# Fitting a minibinder along the edge of a leucine-rich repeat protein

The surface in question lies near the N-terminus of a leucine-rich repeat domain-containing protein from Algoriphagus lacus. It comprises a long opening loop, a short strand, a second loop and a small helix. A 92-residue minibinder covers it, pairing its second strand with the target's strand and laying its first and third helices on either side. The structures and outcomes described here all come from computation, with none checked by experiment.

The target sequence: MEGLELSELKEFEVHYCNALESVNGITGFSNNLIKVVFDNCKKLKYYEGLRFALNIEVLIMTNCGDIPSLFWLSDLKKLKLLNFFNTKLVDGDTSFCLPIDEVIFKNQNYYNFKQVDFDRNN

The starting binder: MSLLESLKELLKRYAEKRKEKGEESDKDQKVRIFIDDDRASIFIIFPKNAKEGEKYEEKFEKYKSSYGENAQVIKIPSSSFEEELSELLSPQ

Each step edits the parent sequence, meaning the best design so far. Residues belong to the binder unless identified as the target's.

## The helix contacts and the paired strand

What happens with F43Y and L89M? F43 lies against target E13 and H15, and L89 nestles among target F12, L20, I26 and F29. The modelled interface deteriorates, so the parent stays. Y43 hydrogen-bonds to target E11 but leaves H15, while M89 trades target F12 for V23. A flexible methionine may fill this hydrophobic patch less well, though either edit could be responsible.

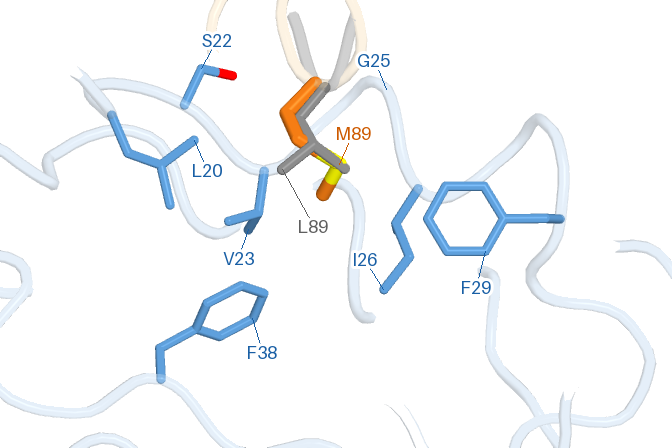
L89M near target L20, V23, I26 and F29, with the old side chain gray, the new one orange and target residues blue. Throughout, dashed lines are the polar contacts of just the one model drawn; the discussion ignores those that don't recur across predictions.

How do L3I, D37A, S41K and F46A fare? L3 touches target I26, G28 and F29, D37 grazes the opening loop, S41 meets target E11, and F46 covers target Y16 and C17. Predicted binding is essentially unchanged, and the parent stays. K41 forms a salt bridge with target E11, perhaps offsetting the lost ring contacts and I3's lost backbone bond to target G28. A46 keeps its backbone bond to target H15.

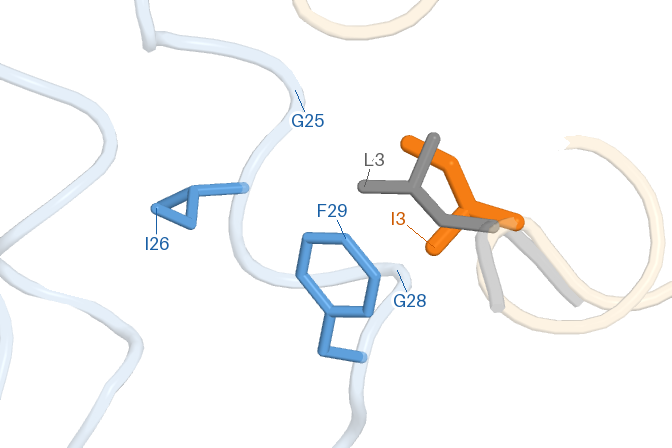
L3I beside target I26, G28 and F29.

What about K12R, I44L, F46H and E82R? K12 brushes target M1, I44 rests on target F12, and F46 on target Y16 and C17. E82 hydrogen-bonds to the backbone of target N18 and A19. This variant underperforms badly in silico, and the binder shifts position. L44 moves to target V14, H46 leaves Y16, and R82 loses those hydrogen bonds. Weakening several neighbouring anchors plausibly explains the drop.

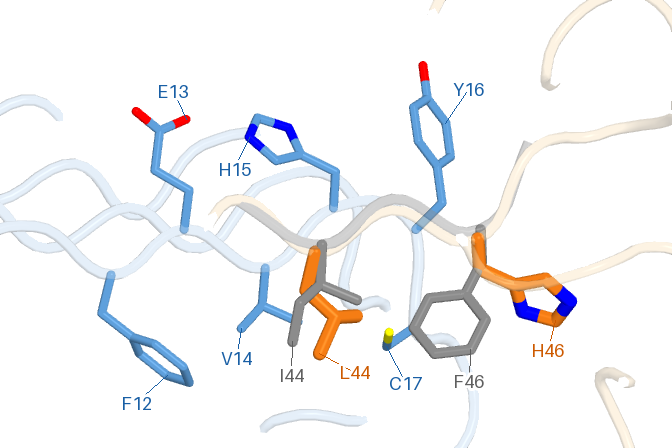
I44L and F46H along target F12 through C17.

Where do L3E and I42F lead? L3 sits by target G28 and F29, and I42 touches target L9 and F12. The pair is predicted to impair binding. F42 retains those partners, but E3 ends up near target E5 and E8, and binder L4 loses target F29. Charge repulsion may contribute, or the larger ring may displace the first helix.

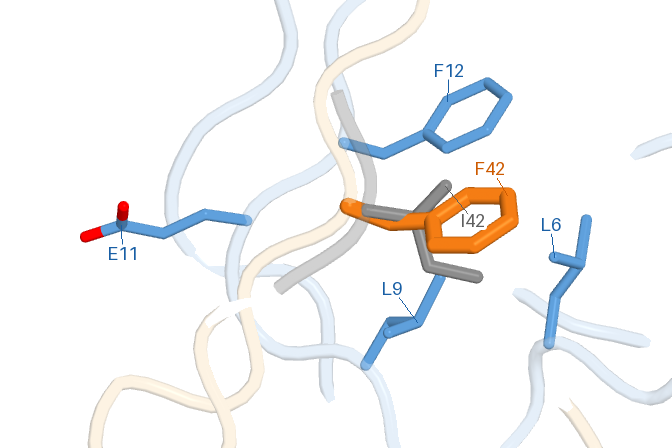
I42F among target L6, L9, E11 and F12.

And L3E with K12Y, D37H and E82Q? L3 adjoins target G28 and F29, K12 and D37 skim the opening loop, and E82 bonds to the backbone of target N18 and A19. The modelled interface holds level, leaving the parent in place. This time E3 stays by target G28 and F29, so glutamate there is not inherently disruptive. H37 reaches target L4 and E5. Q82 preserves the backbone bonds, suggesting that they do not need a charge.

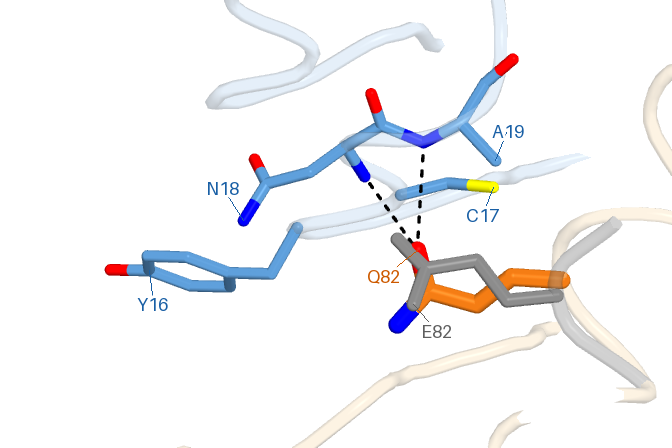
E82Q beside target C17, N18 and A19.

What follows from L3A, L4Q, L7F and L85Y? The leucines at 3, 4 and 7 all meet target F29, while L85 touches target V14. The variant is predicted to impair binding severely, and its placement is too uncertain to read contacts. Remodelling so much hydrophobic surface is a likely cause, with no single edit isolated.

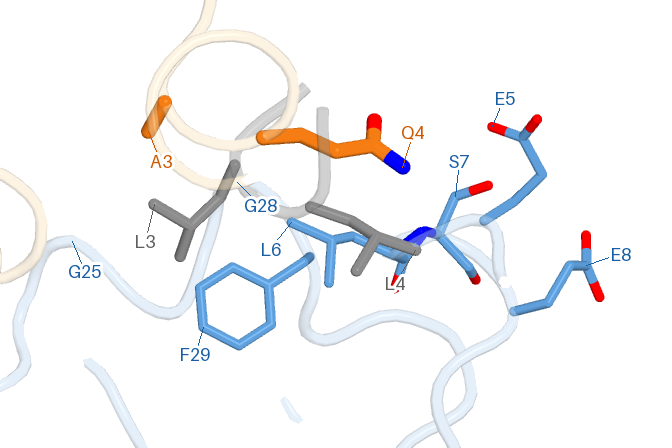
L4Q and L3A near target L6, S7, E8, G28 and F29.

## The strand and its flanking loops

How does the binder respond to F43V, I45M, Q72D and E82S? F43 contacts target E13 and H15, I45 target H15 and Y16, and Q72 skims target M1 and L4. E82 grips the backbone of target N18 and A19. The design underperforms in silico. V43 keeps only target E13, M45 only H15, and D72 has no stable partner. Serine seems too short to make E82's hydrogen bonds.

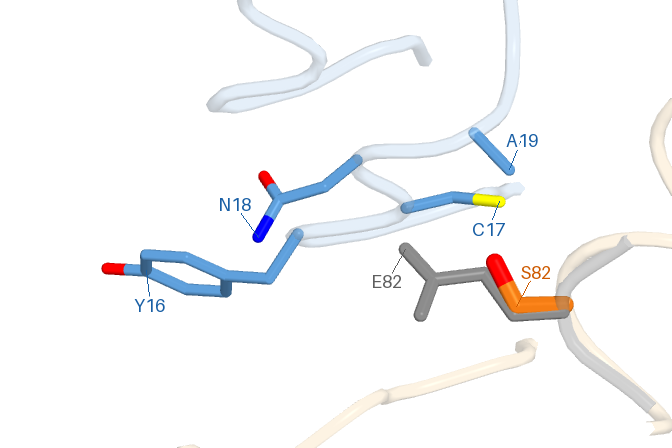
E82S facing target C17, N18 and A19.

What comes of L7E, F46Y, L89S and S90V? L7 and L89 share target F29, F46 lies on target Y16 and C17, and S90 brushes target S22 and G25. The modelled interface deteriorates sharply, leaving no reliable binding arrangement. Replacing leucines with polar residues probably deprives the patch around target F29 of hydrophobic partners.

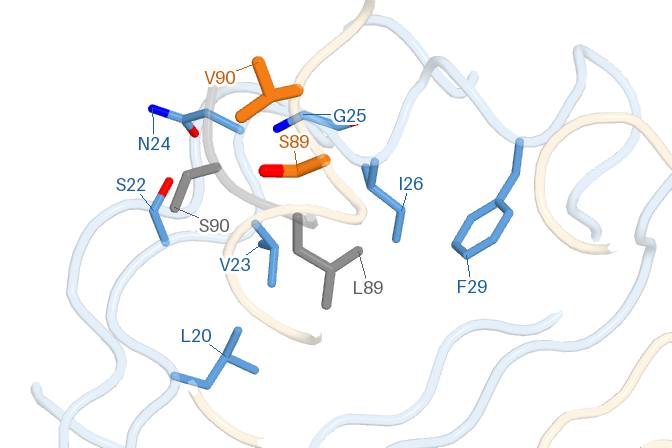
L89S and S90V near target L20, I26 and F29, with the variant overlaid on the earlier design's pose.

What do I44S and L85M do? I44 touches target F12 and pairs with the backbone of target E13 and H15, while L85 contacts target V14. Together the edits are predicted to impair binding. S44 keeps only the bond to target H15, and M85 merely grazes target C17. Losing hydrophobic support probably loosens the strand pairing.

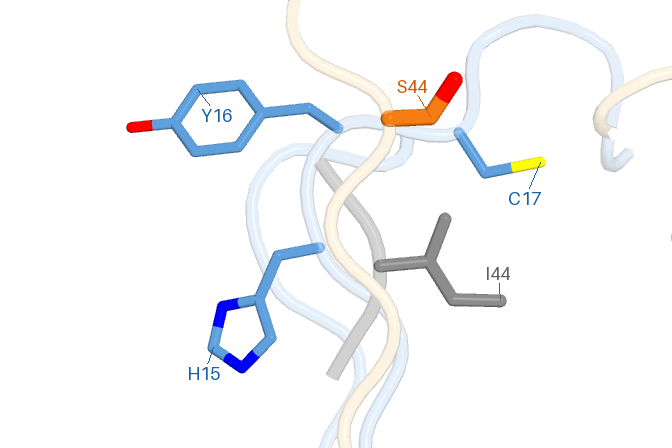
I44S near target H15, Y16 and C17, with the old binder overlaid on the new pose.

How about K8R, F43L, F46N and L85Y? K8 touches target L4 and hydrogen-bonds to the backbone of target L6. The other three line target E13 through C17. The variant underperforms heavily in silico and cannot be placed with confidence. L85Y appears in both this and an earlier steep decline, hinting that tyrosine is too bulky beside target V14, though it never acts alone.

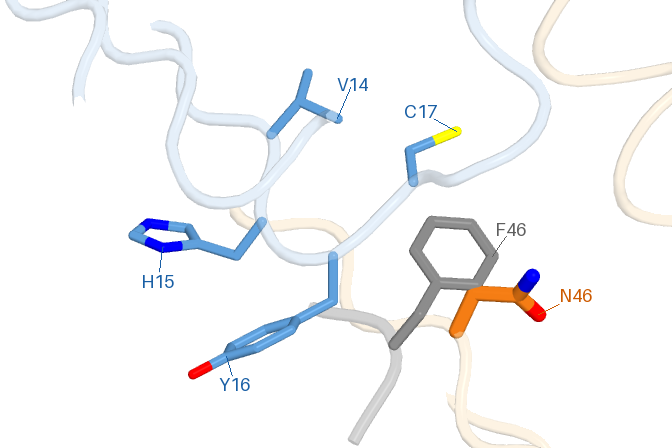
F46N beside target V14, H15, Y16 and C17.

What is the effect of D37F and F43D? D37 lightly contacts target G3, L4 and L6, and F43 spans target E13 and H15. The design performs about as well in silico as the parent, which stays. F37 settles against target L4 and L6, possibly compensating for the like charge D43 brings near target E13. Position 43 apparently need not be aromatic.

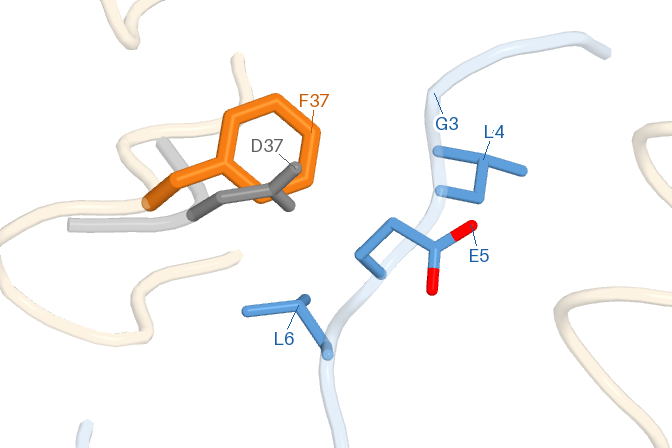
D37F beside target G3, L4, E5 and L6.

How do L4H, A40M, I44V and L85I play out? Binder L4 touches target L6, S7, E8 and F29, and A40 target L9 and K10. I44 and L85 meet target F12 and V14, respectively. The modelled interface deteriorates greatly. H4 retains only target L6, M40 trades target L9 for E8, and V44 and I85 lose their hydrophobic partners. Even conservative swaps may miss these surfaces.

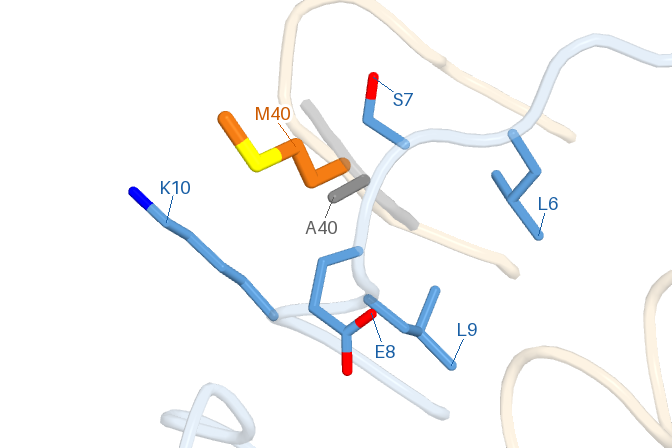
A40M alongside target E8, L9 and K10.

What happens with A40G and F43I? A40 touches target L9 and K10 and pairs with the backbone of K10 and E11, while F43 spans target E13 and H15. The edits are predicted to improve binding, and this becomes the parent sequence. G40 keeps the backbone bonds, I43 keeps target E13, and D37 now reaches target E5. More contacts are lost than gained, so they do not explain the result. Glycine might ease the entry into the strand, but neither edit is isolated.

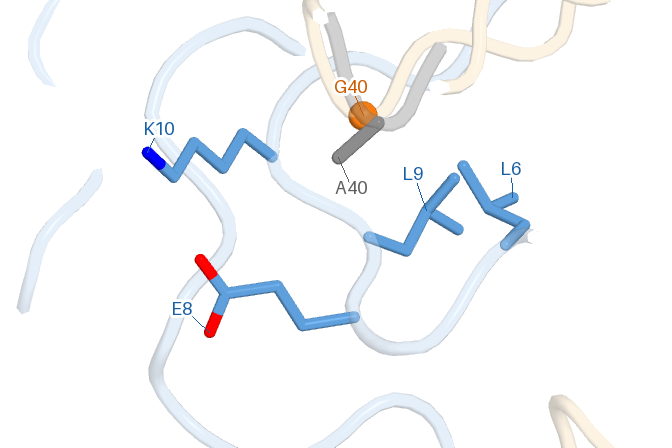
A40G next to target L9 and K10.

## The rim of the interface

Where do L3K, K30P, D37E and Q72K take this parent? L3 lies against target G28 and F29, D37 touches target E5, Q72 skims the opening loop, and K30 has no regular partner. The variant outperforms it in silico, and all four edits carry forward. K3 preserves the leucine's contacts, while P30 and K72 contribute little directly. E37 adds target L4 and a hydrogen bond to the backbone of target E5, and L88 joins target F29. Glutamate's extra reach may help, though the credit belongs to the group.

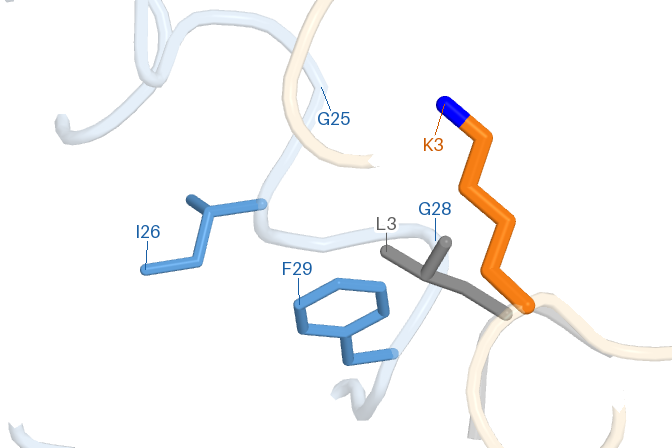
L3K beside target I26, G28 and F29.

What about F81Y and Q92N, at positions with no consistent target contact? They are predicted to impair binding severely. Neither new residue engages the target, though E82 loses some contact with target N18 and A19. Direct contacts do not explain so large a drop; the added hydroxyl might disturb the third helix's packing.

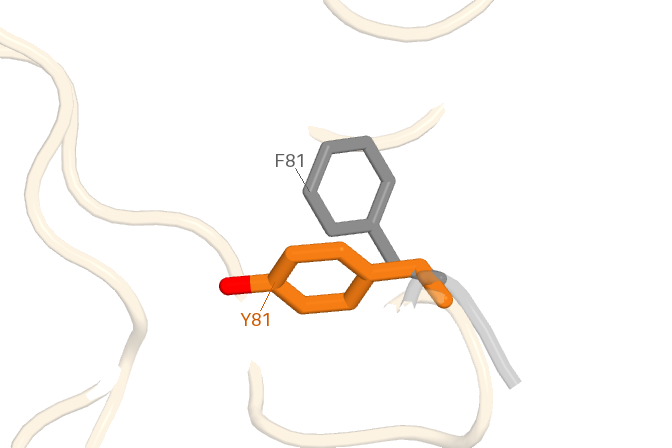
F81Y, with no target residue close enough to be drawn.

How do S25D and Y56E fare? S25 makes no lasting target contact, and Y56 just brushes target Y16. The modelled interface deteriorates. Contacts at both positions stay much the same and offer no explanation, although extra negative charge may be unwelcome near this glutamate-rich surface.

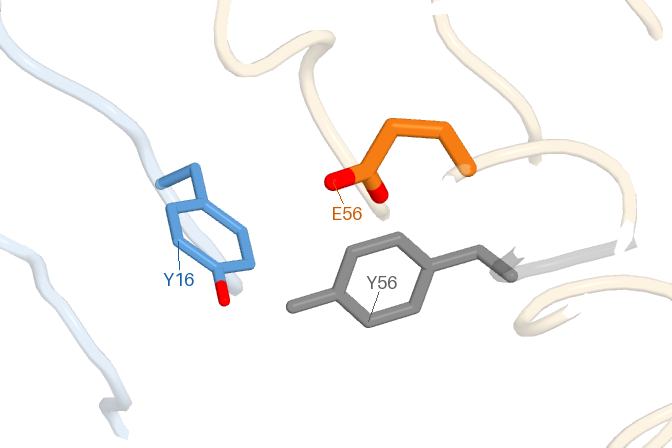
Y56E near target Y16, with the old binder overlaid on the new pose.

What results from K8F, K12F, I43H and E82K? K8 bonds to the backbone of target L6, K12 touches target M1, I43 meets target E13, and E82 bonds to the backbone of target N18 and A19. The design underperforms in silico. The phenylalanines spread over the opening loop, H43 hydrogen-bonds to target E13, and K82 to target N18. These gains may not repay the backbone bonds lost at positions 8 and 82.

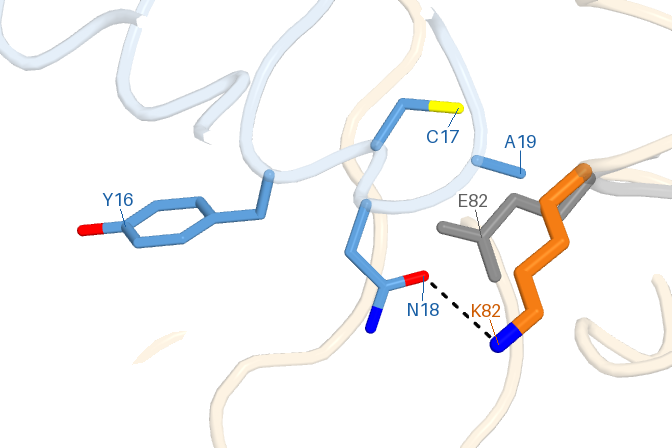
E82K beside target C17, N18 and A19.

## What this surface asks of a binder

The best design adds A40G and F43I, then L3K, K30P, D37E and Q72K, to the starting sequence. It outperforms the start in silico, and its interface is predicted with confidence.

The final sequence: MSKLESLKELLKRYAEKRKEKGEESDKDQPVRIFIDEDRGSIIIIFPKNAKEGEKYEEKFEKYKSSYGENAKVIKIPSSSFEEELSELLSPQ

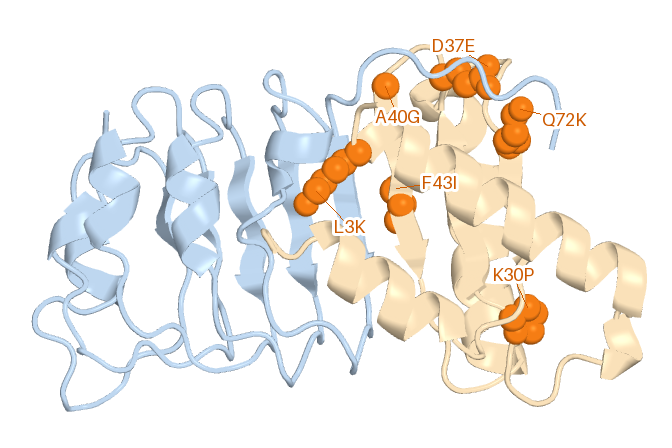
The whole final complex, with the target pale blue, the binder pale orange and side chains that differ from the start as orange spheres.

Most edits come in groups, so preferences at single positions are inferences. The predictions favor a strand at positions 40 to 46 that pairs with the backbone of target K10 through H15, with glycine at 40 and isoleucine at 42, 43 and 44. They also favor leucines at 4, 7, 85 and 89 around the hydrophobic surface that includes target F12, V14, L20 and F29. Every variant replacing one of these leucines, or I44, fares worse.

At the edges, the models favor side chains that reach the target's backbone: lysine at 8, glutamate at 37, and glutamate or glutamine at 82. Positions 3 and 37 accept varied chemistry. The changes to avoid are polar residues at the hydrophobic anchors, tyrosine at 85, and short or positively charged residues at 82. Positions away from the target, such as 81 and 92, also deserve care, since editing them can sharply reduce predicted binding.